Reading a minibinder's interface with a Knr4/Smi1-like protein

The surface covered on this target, a Knr4/Smi1-like domain-containing protein from the PVC group, includes a glycine-rich loop, a hydrophobic loop, a helical stretch and strands bearing acidic side chains. Two helices of a 74-residue binder lie across it. All structures and binding effects described here are computed, and none has been measured.

Target sequence: MPDRYTEKKALLPSSYVEFMETFNGWEGDLGEVLGYIALWDRESIHERWIDYEMAQNLNDRWFSFGSNGGGEMLCFDLASGGDRIFWIPFVGMSGEEAILRSHTFKTIADRIGEIHGS

Starting binder: MKSLAEEVLEIAKEVNELFPEIYREMARLEERIKGDEELLKLLEEAHEEVDELEFQFHMTLQKLYEIAKKRDEQ

Structure prediction before any mutation:
């Protein structure tokens, strides 16, 4: 049985897939605008999908890939596609609680690249 | 009087205010001890423990929230 990342890879934004090929997880403080970000590795993506019962609580539309460290998960909306980021609370978890963020995954990936870039 | 589900959300909110500060302070310490392999290894272990605590706490509170919601509907 494929892990959650592998199952959904064809639907994921290319910026995210490229990032995962390089880092497979990353955690750190990206400053006041982007905040603290935890981007889960493939194993953690699958474990959280199972342990939080996300198939039932969020259904298959949402792909959760990280946390802001403050009680919200970072998600892609697979129904609309693209790399827009939504916050969904861990406690009170529901797609109806999703909050669109002003930045995209590309913005996060670019900032992380700058930190590790040369 | 608040519903049971609302009380669980209040607990989650209070706890969620603490974790970002913990992560930020750990990042500051990590920078200060850069180059000391023994200290970095222990800090990494502590960070993993904090991540696990946050995960377990959120998982349990989410279960509690769902049950509380059902009780509120009765």
């Amino acid at each position: 049985m494929p892990d959650r990342y592998t199952e959904k890879k064809a639907l994921l934004p290319s910026s995210y897939v490229e990032f995962m090929e390089t880092f497979n997880g990353w955690e750190g403080d990206l400053g006041e605008v982007l905040g603290y970000i935890a981007l889960w590795d493939r194993e953690s993506i699958h474990e959280r999908w199972i342990d939080y019962e996300m198939a039932q609580n969020l259904n298959d539309r949402w792909f959760s890939f990280g946390s802001n460290g403050g009680g919200e998960m970072l998600c892609f909306d697979l129904a609309s596609g693209g790399d827009r980021i939504f916050w969904i609370p861990f406690v009170g978890m529901s797609g109806e609680e999703a909050i669109l963020r002003s930045h995209t995954f590309k913005t996060i990936a670019d900032r992380i690249g700058e930190i590790h870039g040369s | 009087m608040k519903s049971l589900a609302e009380e669980v959300l209040e607990i989650a909110k209070e706890v969620n205010e603490l974790f970002p500060e913990i992560y930020r302070e750990m990042a500051r310490l990590e920078e200060r001890i850069k180059g000391d392999e023994e200290l970095l290894k222990l800090l990494e272990e502590a960070h993993e423990e904090v991540d696990e605590l946050e995960f377990q706490f959120h998982m349990t509170l989410q279960k509690l929230y769902e049950i509380a919601k059902k009780r509120d509907e009765q």

Each mutant is compared with the parent, the best design up to that point. Swaps always refer to the binder.

What do D51N and Q62M do together in helix 2? Binder D51 sits near the like-charged target E27, and Q62 hydrogen-bonds to the backbone of target G92 and M93.

Result: The pair is predicted to be tolerated, with no real change, so the parent stays. N51 only grazes the target, and M62 rests against target F90 and V91. Charge relief and hydrophobic contact may offset the lost hydrogen bonds.

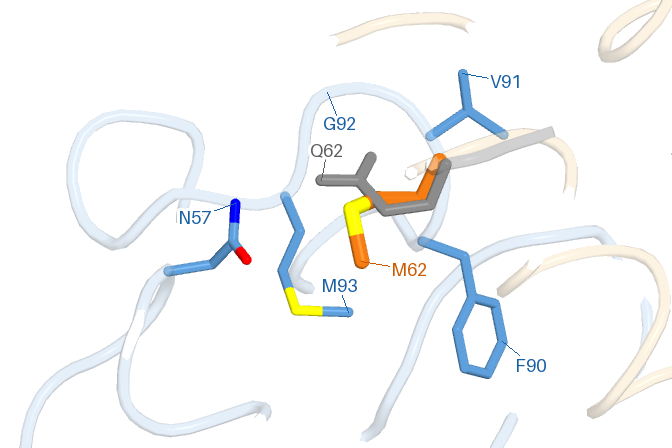
Q62M near target F90, V91, G92 and M93, with the old side chain gray, the new one orange and target residues blue. These views use one predicted model apiece and draw its polar contacts as dashes; the text goes by what most predictions agree on, which may be fewer bonds.

How does Y65H fare? This helix 2 tyrosine lies against target G92.

Result: The swap is predicted to be tolerated, without gain, and is not kept. H65 covers target V91 and G92, suggesting that a smaller ring can do the same job.

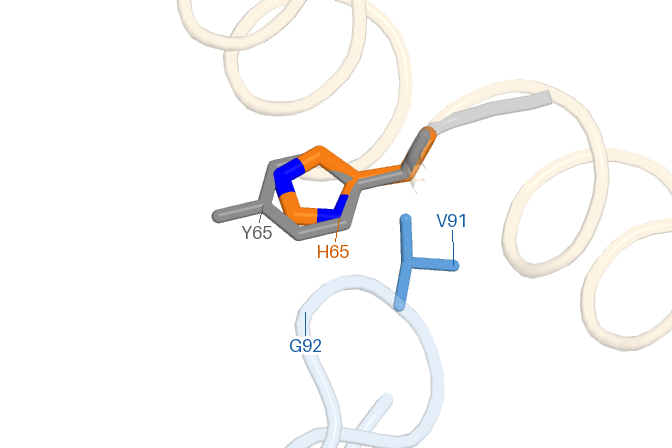
Y65H beside target V91 and G92.

What follows from R24S with H47R? R24, in helix 1, forms a salt bridge with target D29, while H47, in helix 2, hydrogen-bonds to target E27 and Y36.

Result: This mutant is predicted to be damaging. S24 has no lasting contact, and R47 forms a salt bridge with E27 but drops the bond to Y36. Either swap could be responsible.

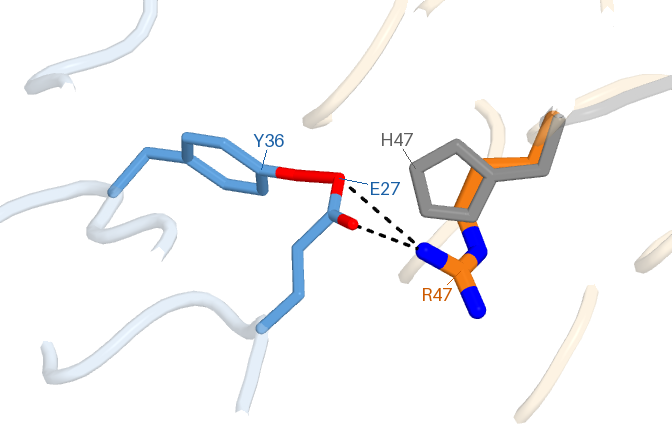
H47R with target E27 and Y36.

What is the effect of A12M? This helix 1 alanine sits against target V91.

Result: The swap is predicted to be severely damaging, and the binder can no longer be placed on the target with confidence. Methionine probably needs more room than this close approach allows.

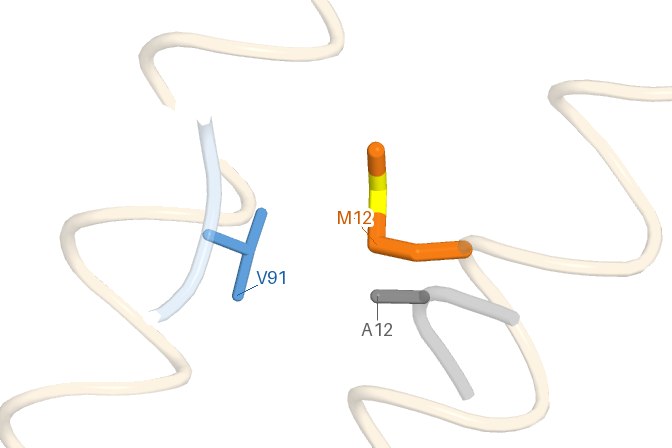
A12M next to target V91.

What about H58N? The histidine, in helix 2, contacts target Y52 and F90.

Result: Predicted to be advantageous, this mutant becomes the parent. N58 keeps both aromatic neighbours, and binder M59 gains a backbone hydrogen bond to target Y52. The smaller side chain may let the helix settle more snugly.

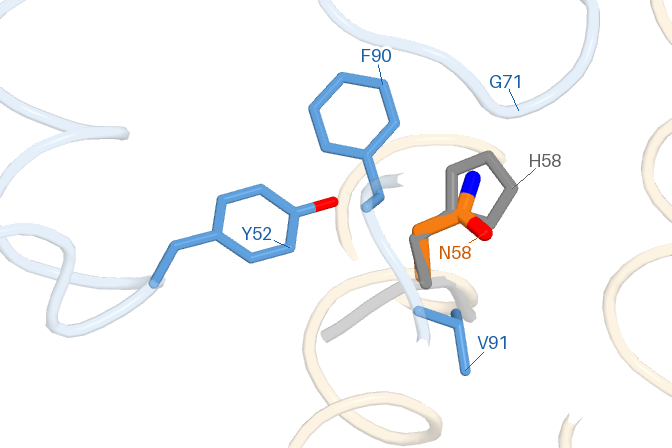
H58N among target Y52, G71, F90 and V91.

How does N58E compare, replacing the asparagine that lies against target Y52 and F90?

Result: It is predicted to be highly damaging. E58 touches the same residues, so contacts alone do not explain the drop. A likely cost is partly burying a negative charge between aromatic rings.

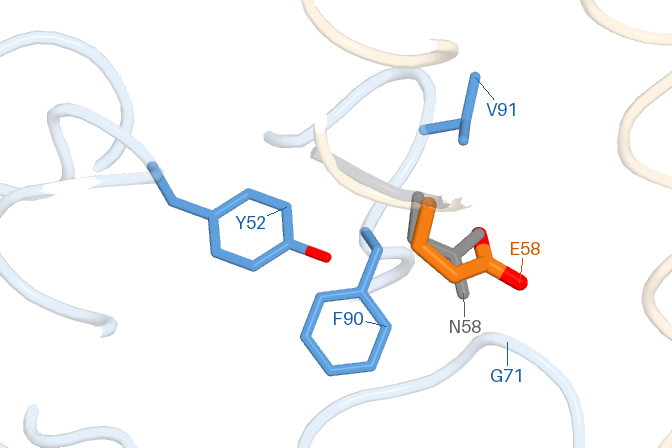
N58E among target Y52, G71, F90 and V91.

What does R24H do to a design in which R24 pairs with target D29?

Result: The swap is predicted to be tolerated, leaving the parent in place. H24 hardly reaches D29, while binder E54 picks up contact with target G69. The salt bridge seems dispensable, which casts suspicion on H47R in the earlier pair.

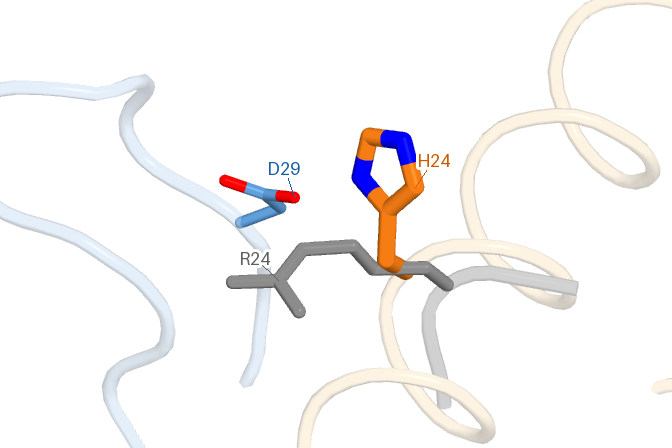
R24H opposite target D29.

What comes of combining F55H and E66K in helix 2? F55 lies against target R48, D51 and Y52, and E66 only brushes target N57.

Result: The combination is predicted to be advantageous, and both swaps are carried forward. H55 keeps those neighbours and adds a hydrogen bond to target D51, while K66 hydrogen-bonds to N57. A polar ring plausibly suits this charged patch, though neither swap can be credited alone.

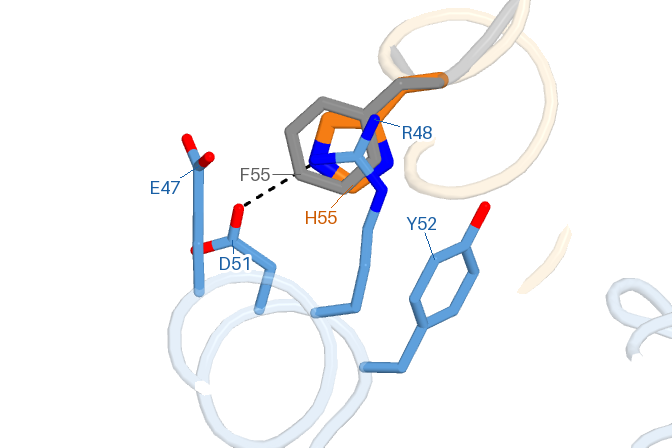
F55H with target E47, R48, D51 and Y52.

How does V8I fare, at a helix 1 position in faint contact with target V91?

Result: No real change is predicted, so the swap is tolerated but not adopted. I8 is just as marginal, probably too far from V91 for an extra carbon to matter.

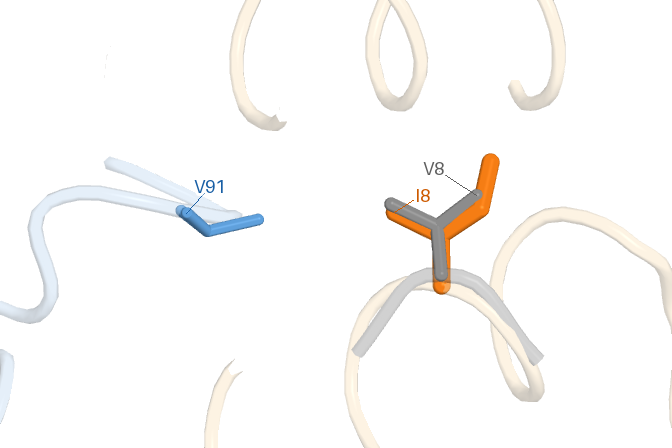
V8I near target V91.

What happens with Y23L and H55I? Y23, in helix 1, rests on target Y36, and H55 contacts target R48, D51 and Y52, hydrogen-bonding to that aspartate.

Result: Together they are predicted to be very damaging. L23 still meets Y36. I55 retains R48 and makes a backbone hydrogen bond to Y52, but loses target D51, and binder Q62 leaves Y52. Losing either ring could account for the decline.

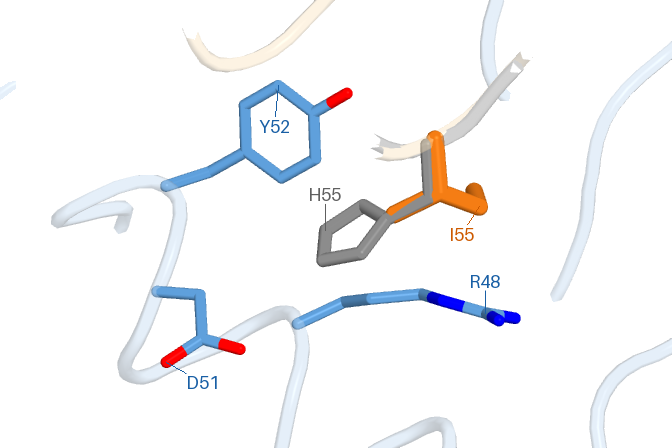
H55I with target R48, D51 and Y52.

What is the effect of F19E, where the helix 1 phenylalanine just skims target G69?

Result: The swap is predicted to be damaging. E19 only skims target G69 and G71, so its contacts explain little. A charge may be unwelcome beside this loop, or the phenylalanine may support the binder's own fold.

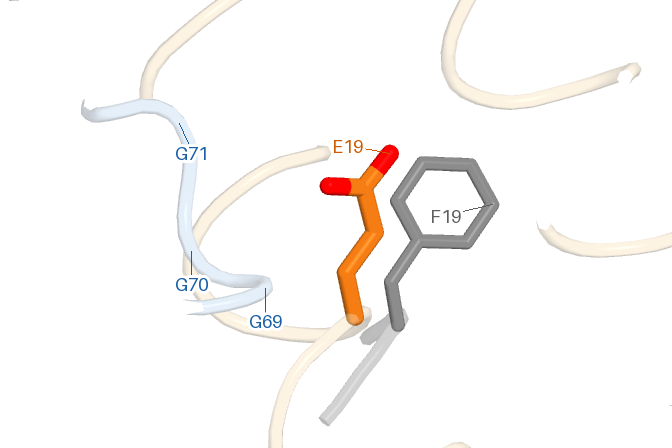
F19E beside target G69, G70 and G71.

How do M59V and Q62L fare in helix 2? M59 contacts target D51 and Y52, with a backbone hydrogen bond to Y52. Q62 touches target Y52 and V91 and hydrogen-bonds to the G92 backbone.

Result: Both together are predicted to be tolerated, and the parent is unchanged. V59 keeps its neighbours without the hydrogen bond, and L62 shifts to target M93. Hydrophobic contact apparently makes up for the lost bonds.

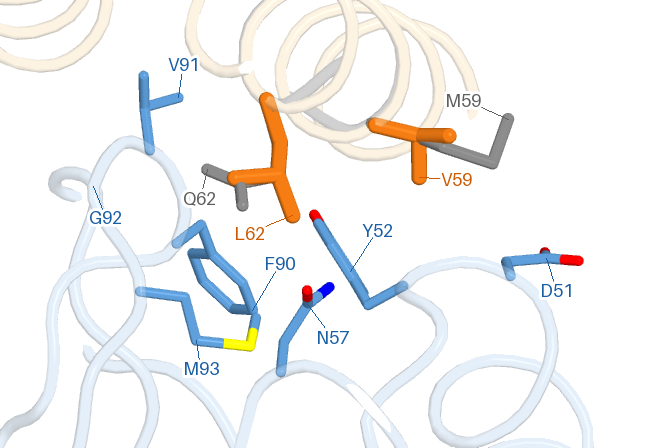
Q62L and M59V with target D51, Y52, F90, V91, G92 and M93.

What about N16Q with Y65T? N16, in helix 1, lies against target G70 and G71, and Y65 now covers target V91 and G92.

Result: The prediction is that this pair is strongly damaging. Q16 keeps only G71, T65 scarcely reaches V91, and binder A12 and Q62 lose V91 too. The fit around both loops seems to loosen, with neither swap isolated as the cause.

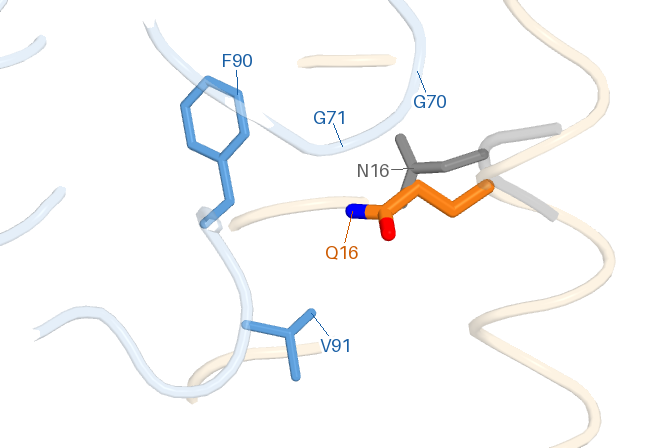
N16Q near target G70, G71, F90 and V91.

What do L9T and L61V do? These leucines, one from each helix, both press against target V91.

Result: Shortening both is predicted to be severely damaging. V61 still meets V91, but T9 nearly loses it, and binder Q62 loses target Y52 and V91. The pair probably weakens the hydrophobic socket around V91.

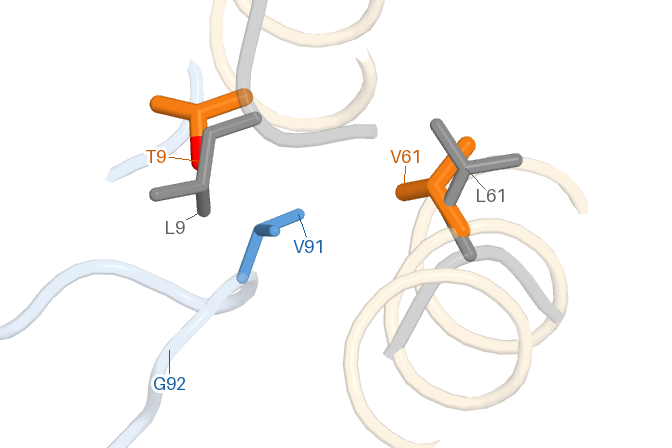
L9T and L61V around target V91 and G92.

How does Y65F fare, removing the hydroxyl from the ring that covers target V91 and G92?

Result: It is predicted to be tolerated, with no advantage, and is not kept. F65 makes the same contacts. As with histidine, the ring appears to matter more than the hydroxyl.

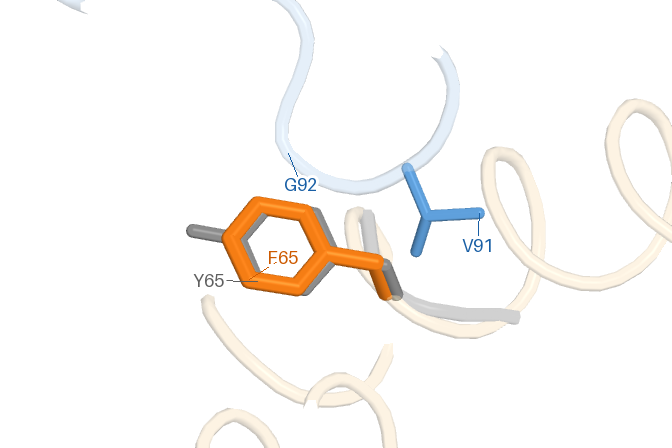
Y65F beside target V91 and G92.

What does P20G do? This helix 1 proline sits against target G69 and G70.

Result: The swap is predicted to be advantageous and enters the parent. G20 forms a backbone-to-backbone hydrogen bond with target G69, and binder Y23 also reaches G69, although the R24 salt bridge is lost. Unlike proline, glycine has a backbone NH, and its small size probably lets the loop come closer.

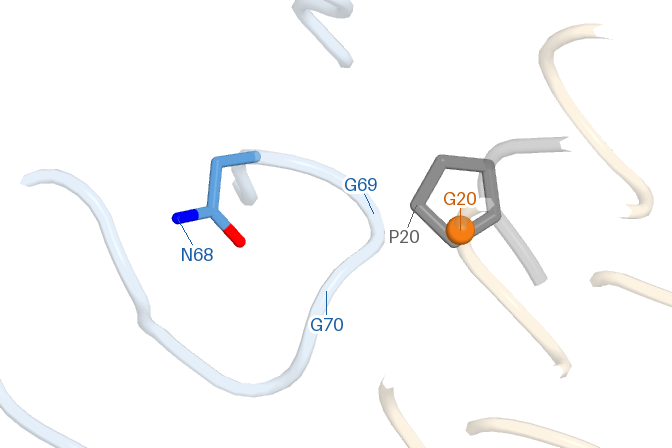
P20G against target N68, G69 and G70.

What is the effect of N58F, where the asparagine now contacts target Y52, F90 and V91?

Result: It is predicted to be heavily damaging, and N58 stays. F58 meets target Y52, G71 and F90, but both it and binder Q62 lose V91. The bulky ring likely props the helix away from the loop.

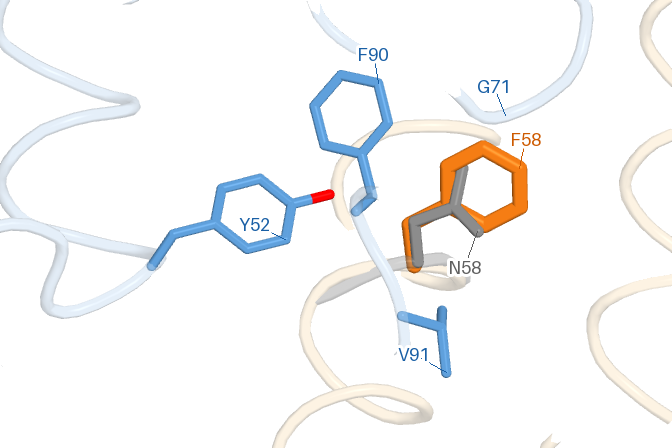
N58F among target Y52, G71, F90 and V91.

The best design overall carries P20G, F55H, H58N and E66K. It is predicted to bind far better than the start, with a confidently modelled interface.

Final binder: MKSLAEEVLEIAKEVNELFGEIYREMARLEERIKGDEELLKLLEEAHEEVDELEHQFNMTLQKLYKIAKKRDEQ

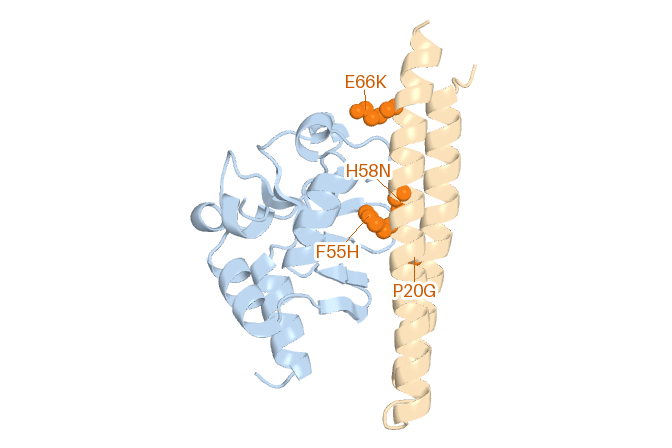
The final complex, with the target pale blue, the binder pale orange and side chains that differ from the start as orange spheres.

The predictions favor a binder that encloses target V91 with leucines at 9 and 61, a small residue at 12 and a ring at 65. Against target Y52 and F90, position 58 does best with small, neutral asparagine. At the glycine-rich loop they favor glycine at 20, bonded to the target's backbone, with N16 and F19 retained. Histidine at 55 facing target D51 and lysine at 66 facing target N57 are favored as a pair. Y23 and H47, near target Y36, are best retained, though each was changed only alongside another swap.

Positions 8, 24, 51, 59 and 62 appear more forgiving. The changes to avoid are added bulk at 12 or 58, negative charge at 19 or 58, and shortening both leucines around target V91.